Interviewer: The target is a GreA/GreB family elongation factor from Oligoflexus, and the binder is an 82-residue minibinder.

Target sequence: MKTVTQFQDIKTEQRIEMITDQDLKRVLSFLRGDCRDISIVEMWEEKIEKAEIIMQDEAPPDLVTMNSIIRCGDSNFTLVFPREADIDQGRISILAPLGMALLGARVGQTISWQARDGQMRALVIDSISYQPEASGDWHL

Starting binder: MTYEEFRKKLSPEERILLNAILKVLDRPPPPNAEKVVRILLLVAGFSELIAEYVLEVVKAKYPPEVRDEIIEGYEKRKKEQQ

Computed backbone of the complex, before any changes:
């Protein structure tokens, strides 16, 4: 079937998403403490089930991780938790569809997500200008 | 206690973690001792209950020499974090 059935399969090469052990712990701790929306929990369950879990010090420098700053065309995004979200500054919540699609993606990958209006949207990750792991910022 | 009995005691987030970790342990080849120790430390920081379950899975899965290295490494580093 070549019709669109998976958001991440649109126009992208088949890549296994990677999530660091530390980011896995951070996301799950947040979901445990403050997230009451079961549909968000289920979406994270599916994403994590498909991912490869790697150690934080094994993260390649082109991997999008928490607190990474990502360039897509003329836009810059920082992947953050909801409390730190600020759309005007490009700080995208991990709970937003775009944020969830960004985590675990690689430079050069086209990501896709369903926007609030129901439309499918896509972006290409052009570069990562800051990745905590590459900078030695293990404690964020 | 069976996997299904244990799983029923867990929150949704704990079930996600347990499933992810068990998949990692079942990959061919299975993770080496160092990676398993780091996995156990990560899990213990999230839920001691799951860490105990995963440790029993590790004990059953790995040969005695590797299992003993894992347990020793895990207990030593867990103690140092306290």
């Amino acid at each position: 079937m070549k019709t669109v059935t998976q958001f991440q399969d649109i126009k992208t090469e088949q890549r296994i998403e990677m999530i660091t052990d530390q980011d896995l712990k951070r996301v799950l701790s947040f979901l445990r403490g403050d997230c009451r929306d079961i549909s968000i929990v289920e979406m994270w369950e599916e994403k994590i089930e498909k991912a490869e879990i790697i150690m934080q010090d094994e993260a390649p420098p082109d991997l999008v991780t928490m607190n990474s700053i990502i360039r897509c065309g003329d836009s810059n995004f920082t992947l953050v938790f909801p409390r730190e979200a600020d759309i005007d500054q490009g700080r995208i919540s991990i709970l937003a569809p775009l944020g969830m699609a960004l985590l675990g993606a690689r430079v050069g990958q086209t990501i896709s997500w369903q926007a609030r209006d129901g439309q499918m949207r896509a972006l290409v990750i052009d570069s990562i200008s800051y990745q905590p792991e590459a900078s030695g910022d293990w404690h964020l | 206690m069976t996997y299904e009995e244990f799983r029923k005691k867990l929150s949704p987030e704990e079930r996600i973690l347990l499933n992810a970790i068990l998949k990692v342990l079942d990959r061919p080849p299975p993770p080496n001792a160092e990676k398993v120790v780091r996995i156990l430390l990560l899990v213990a920081g999230f839920s001691e209950l799951i860490a105990e379950y995963v440790l029993e899975v590790v004990k059953a899965k790995y040969p005695p020499e590797v299992r003993d290295e894992i347990i020793e490494g895990y207990e030593k580093r867990k103690k140092e974090q306290q």

What is the site like?

Designer: It is largely helical, with an adjoining strand and loops, and mixes hydrophobic side chains with charged ones. All the structures and outcomes we discuss are computed; none is measured.

Interviewer: What does changing binder phenylalanine 46 to isoleucine, in helix 3, do?

Designer: The modelled interface deteriorates. Phe46 rests against target Leu28, Ser29 and Arg32, and its backbone hydrogen-bonds to Arg32. With isoleucine, the binder cannot be placed reliably.

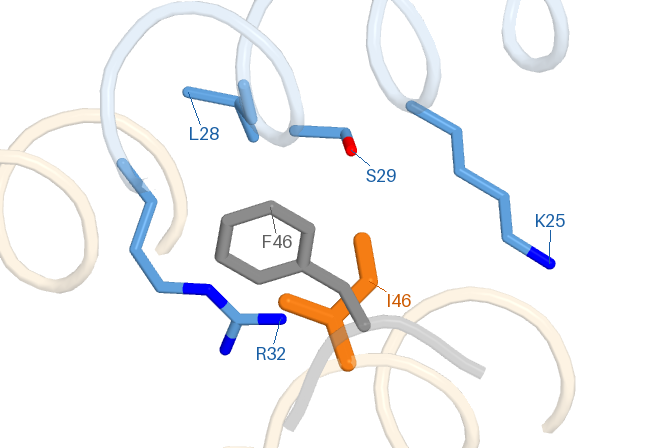
Phenylalanine 46 (gray) to isoleucine (orange), with target Lys25, Leu28, Ser29 and Arg32 in blue. Throughout, dashed lines are the polar contacts of just the one model drawn; the discussion ignores those that don't recur across predictions.

Interviewer: And leucine 42 to isoleucine, a turn earlier?

Designer: It is predicted to be damaging. Leu42 lies against target Asp21 and Lys25, while the variant has no dependable pose to interpret.

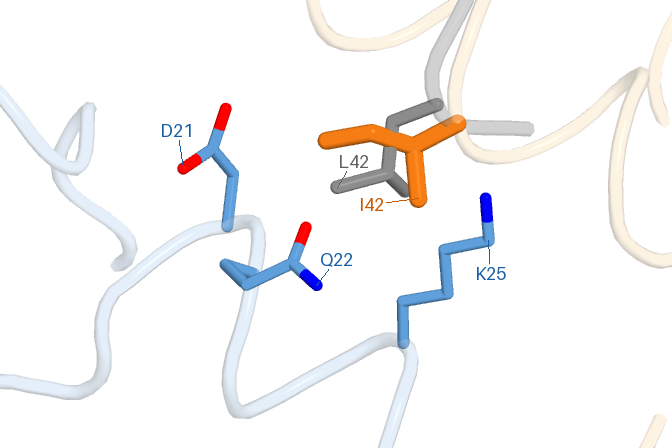
Leucine 42 to isoleucine, with target Asp21, Gln22 and Lys25.

Interviewer: What about glutamate 13 to proline, in helix 2?

Designer: The modelled interface improves greatly, making this the best design so far. Both residues touch target Leu31 and Arg32, so those contacts don't explain it. Proline may steady the start of the helix.

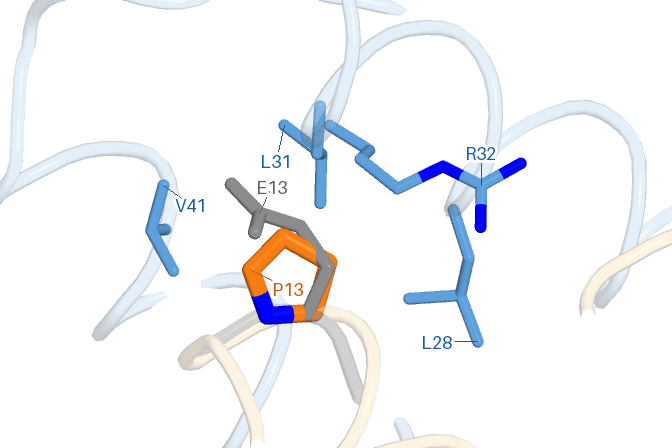
Glutamate 13 to proline, near target Leu28, Leu31, Arg32 and Val41.

Interviewer: With Pro13 carried forward, how does leucine 42 to isoleucine fare?

Designer: It is predicted to be very damaging. The binder shifts, position 42 trades target Lys25 for Leu24, and helix 2 loses contacts with target Leu24, Leu28 and Arg32. Branching nearer the backbone may fit poorly here.

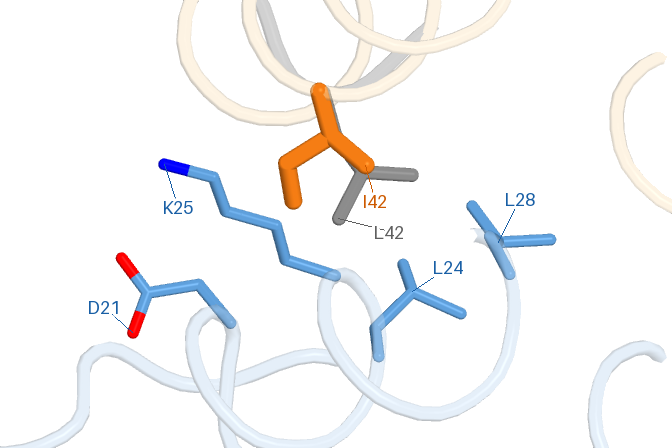
Leucine 42 to isoleucine, the old binder overlaid on the new pose, with target Asp21, Leu24, Lys25 and Leu28.

Interviewer: And leucine 18 to methionine, in helix 2?

Designer: The modelled interface deteriorates. Neither residue consistently reaches the target, so the effect is probably indirect. Despite new contacts along the target's strand, binder Leu17 loses target Leu24, and binder Phe46 loses target Ser29.

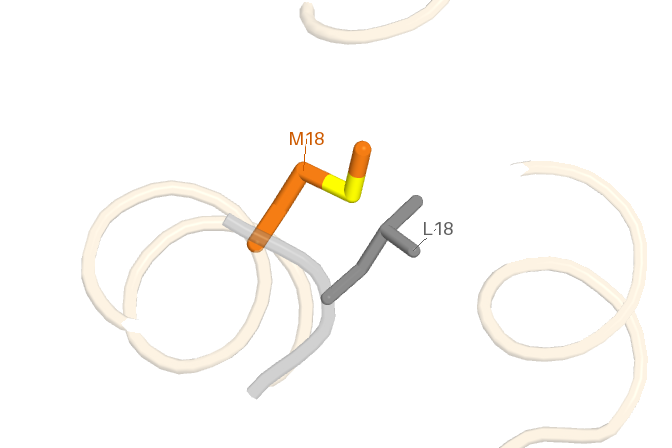
Leucine 18 to methionine, with no target residue near enough to draw.

Interviewer: What happens on changing phenylalanine 46 to lysine?

Designer: The prediction is severe damage, with no trustworthy pose. Lysine plausibly covers target Leu28 poorly while bringing positive charge near target Lys25 and Arg32.

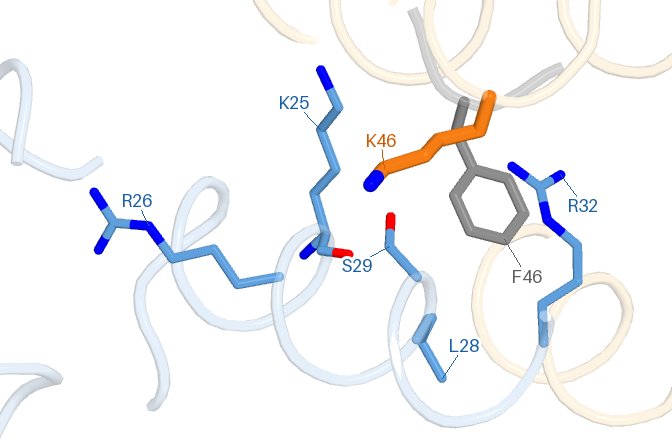
Phenylalanine 46 to lysine, overlaid on the earlier pose, with target Lys25, Arg26, Leu28, Ser29 and Arg32.

Interviewer: And isoleucine 16 to alanine, in helix 2?

Designer: The modelled interface deteriorates sharply. Ile16 spans target Leu28, Glu45 and Ile48, whereas alanine reaches only Glu45. Binder Ala20 picks up target Ile48, apparently without making up for the missing bulk.

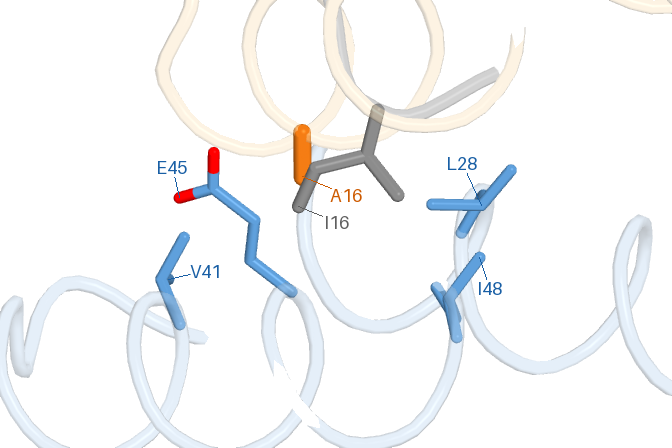
Isoleucine 16 to alanine, facing target Leu28, Val41, Glu45 and Ile48.

Interviewer: Suppose one step combines lysine 23 to arginine, in helix 2, with leucine 42 to asparagine?

Designer: Together they are predicted to be damaging. Lys23 hydrogen-bonds to the target backbone at Glu49, and arginine extends that to Ile48 and Ala51. Asn42 keeps leucine's partners and bonds to target Asp21's backbone. Burying polar groups may cost more than these bonds repay, but neither substitution is isolated.

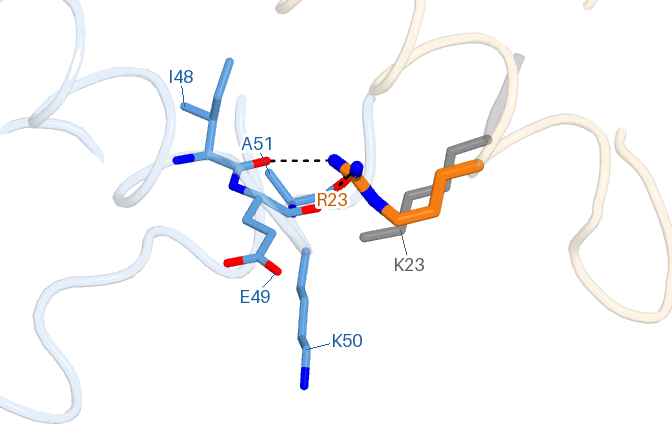
Lysine 23 to arginine, beside target Ile48, Glu49, Lys50 and Ala51.

Interviewer: How about isoleucine 16 to serine?

Designer: The modelled interface deteriorates greatly. Like alanine, serine keeps target Glu45 but loses Leu28 and Ile48, suggesting this position needs a sizeable hydrophobic side chain.

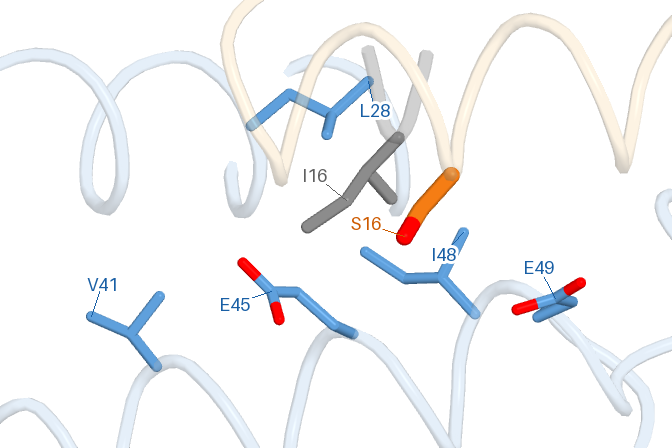
Isoleucine 16 to serine, with target Leu28, Val41, Glu45, Ile48 and Glu49.

Interviewer: And lysine 35 to phenylalanine with phenylalanine 46 to methionine, both in helix 3?

Designer: This pair is predicted to be highly damaging. Position 35 keeps target Met55 but forfeits a salt bridge to target Glu58. Met46 retains the backbone bond, yet lies against target Lys25 and Leu28 instead of Leu28, Ser29 and Arg32. Either substitution could be responsible.

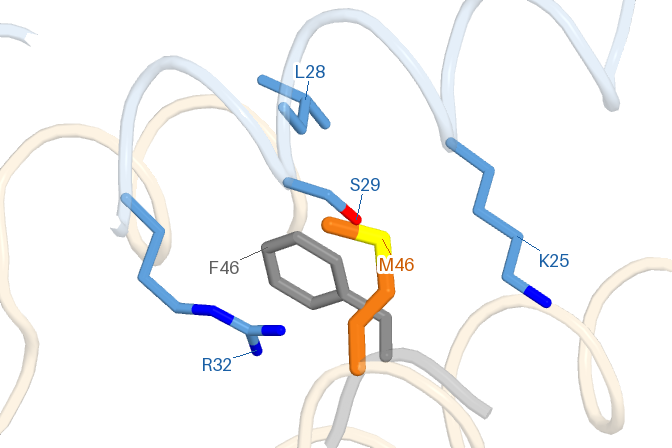
Phenylalanine 46 to methionine, near target Lys25, Leu28, Ser29 and Arg32.

Interviewer: What about phenylalanine 46 to glutamine alone?

Designer: The modelled interface deteriorates severely. Glutamine touches only target Lys25, giving up all of phenylalanine's contacts. A flexible polar chain seems a poor replacement for the broad ring.

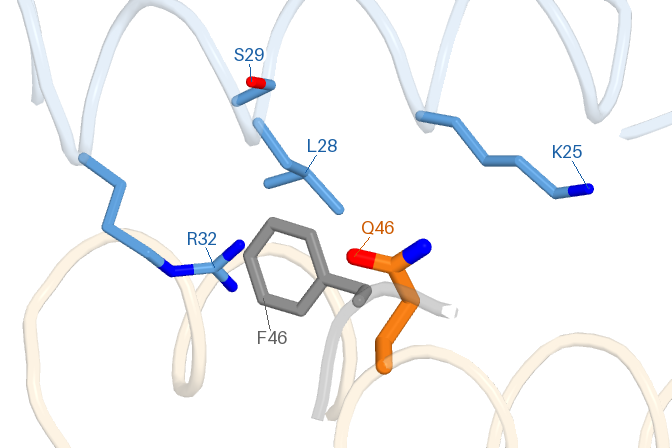
Phenylalanine 46 to glutamine, beside target Lys25, Leu28, Ser29 and Arg32.

Interviewer: And leucine 17 to glutamine, in helix 2, plus lysine 35 to arginine?

Designer: Heavy damage is predicted, and the binder's placement becomes uncertain. Making Leu17 polar could spoil its fit against target Leu24 and Leu28, though arginine might also disturb Lys35's contacts with target Met55 and Glu58.

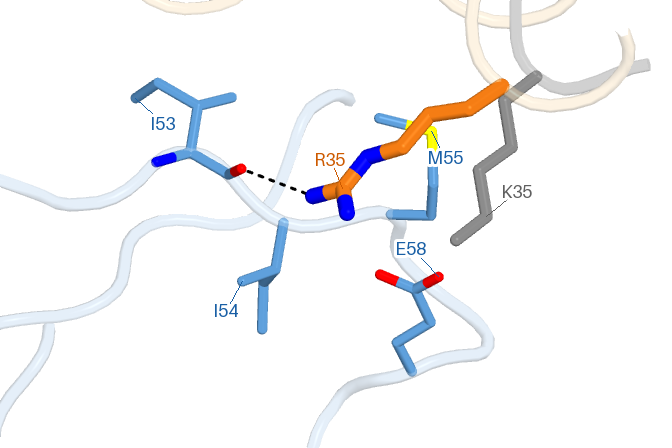
Lysine 35 to arginine, with target Ile53, Ile54, Met55 and Glu58.

Interviewer: What does valine 24 to glutamate do, in helix 2?

Designer: It is predicted to be advantageous and is kept. Glutamate preserves valine's contact with target Ile53 and adds a hydrogen bond to that residue's backbone. Binder Pro12, Glu14 and Arg27 also gain contacts. These gains seem to outweigh the nearby negative charge of target Glu52 and the loss of binder Lys35's salt bridge.

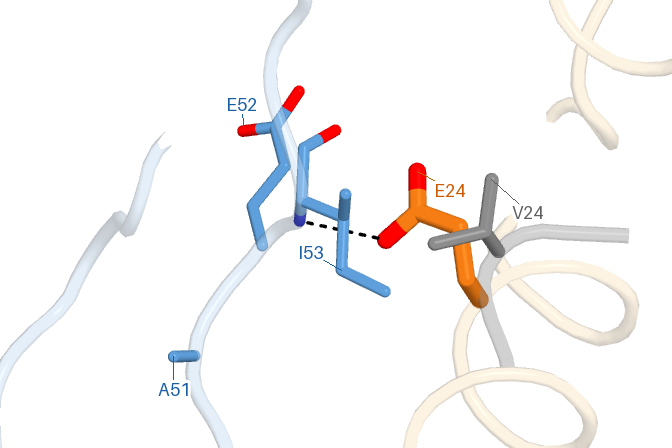
Valine 24 to glutamate, alongside target Ala51, Glu52 and Ile53.

Interviewer: And glycine 45 to glutamate, in helix 3?

Designer: It is predicted to be tolerated, changing little, and is not kept. Glycine only grazes target Lys25, while glutamate forms a salt bridge with it. Competition from water may leave that pairing little net benefit.

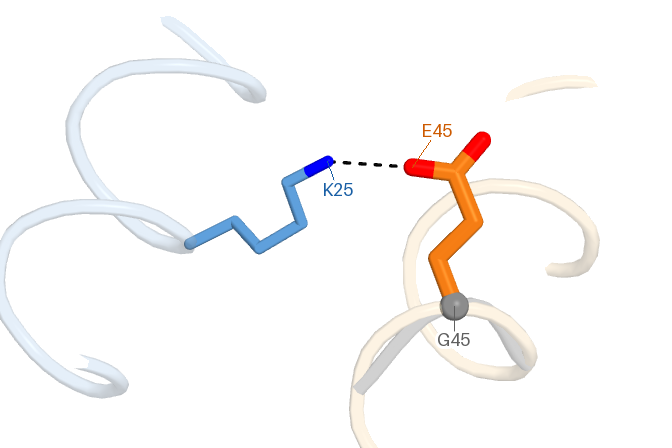
Glycine 45 to glutamate, with target Lys25.

Interviewer: How about asparagine 32 to serine, in a loop, with isoleucine 39 to leucine, in helix 3?

Designer: The modelled interface improves, so both join Pro13 and Glu24 in the best design so far. Ile39 scarcely reaches target Met55, whereas Leu39 settles against target Ile53. Binder Arg27 also gains a hydrogen bond to target Ala51's backbone. Position 32 makes no lasting target contact either way but could reshape the loop, so the credit cannot be divided.

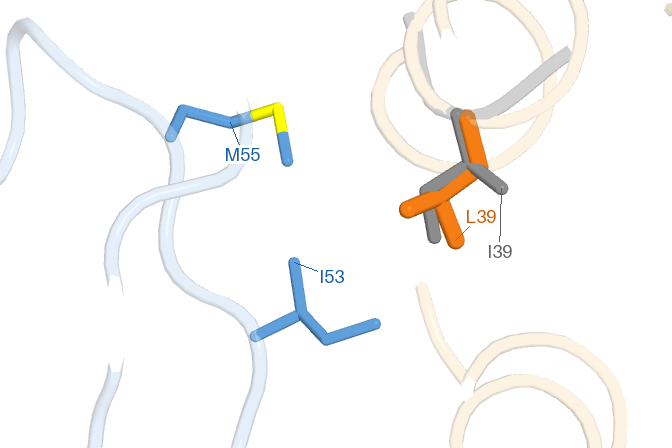
Isoleucine 39 to leucine, near target Ile53 and Met55.

Interviewer: And proline 13 to phenylalanine with isoleucine 21 to proline, both in helix 2?

Designer: The modelled interface holds about level, and neither is kept. Phe13 retains target Leu31 and Arg32 and gains Leu28, but loses Val41, which Pro13 now touches. Position 21 gives up a faint contact with target Ile53. The substitutions could be individually neutral or offset each other.

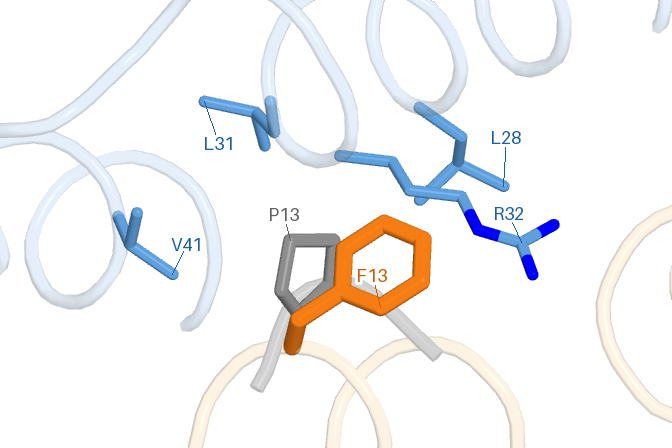
Proline 13 to phenylalanine, with target Leu28, Leu31, Arg32 and Val41.

Interviewer: How does phenylalanine 46 to isoleucine fare on the best design so far?

Designer: This step is predicted to be damaging. Isoleucine keeps the contact and backbone bond with target Arg32 and reaches Lys25, but leaves Leu28 and Ser29, which the ring apparently covers better.

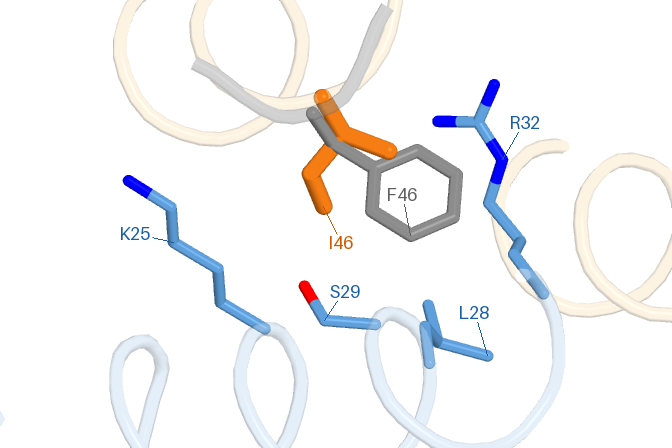
Phenylalanine 46 to isoleucine, facing target Lys25, Leu28, Ser29 and Arg32.

Interviewer: Which design is best overall?

Designer: The one combining glutamate 13 to proline, valine 24 to glutamate, asparagine 32 to serine and isoleucine 39 to leucine. Its interface is confidently modelled and greatly improved over the start.

Final binder: MTYEEFRKKLSPPERILLNAILKELDRPPPPSAEKVVRLLLLVAGFSELIAEYVLEVVKAKYPPEVRDEIIEGYEKRKKEQQ

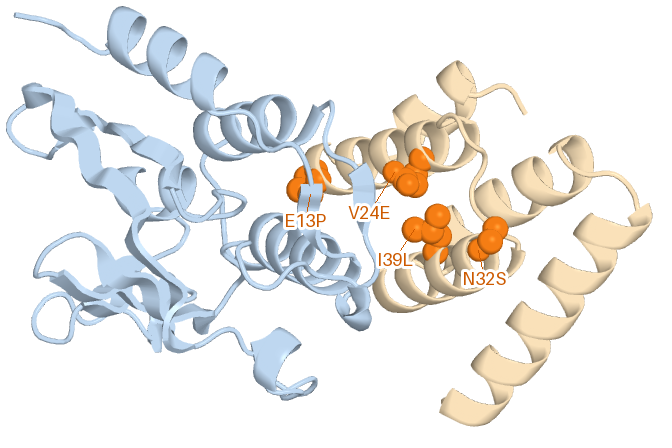
The final complex, with the target pale blue, the binder pale orange and the substituted side chains as orange spheres.

Interviewer: So what does this target want from a binder?

Designer: The predictions favor hydrophobic cover around target Leu28, supplied by a bulky Ile16, an aromatic Phe46 and probably Leu17, with binder Leu42 lying against target Asp21 and Lys25. They also favor proline over glutamate at binder position 13, beside target Leu31 and Arg32.

Along the target's strand and neighboring loops, the favored design hydrogen-bonds to the backbone through its Glu24, Arg27 and Lys35, and sets Leu39 against target Ile53. Binder Glu14 and Arg38 form salt bridges with target Arg32 and Asp57, respectively.

The predictions argue against shrinking binder Ile16, replacing Phe46 with a nonaromatic residue, or putting isoleucine at position 42 or methionine at 18. Extra hydrogen bonds or salt bridges alone do not guarantee a better modelled interface.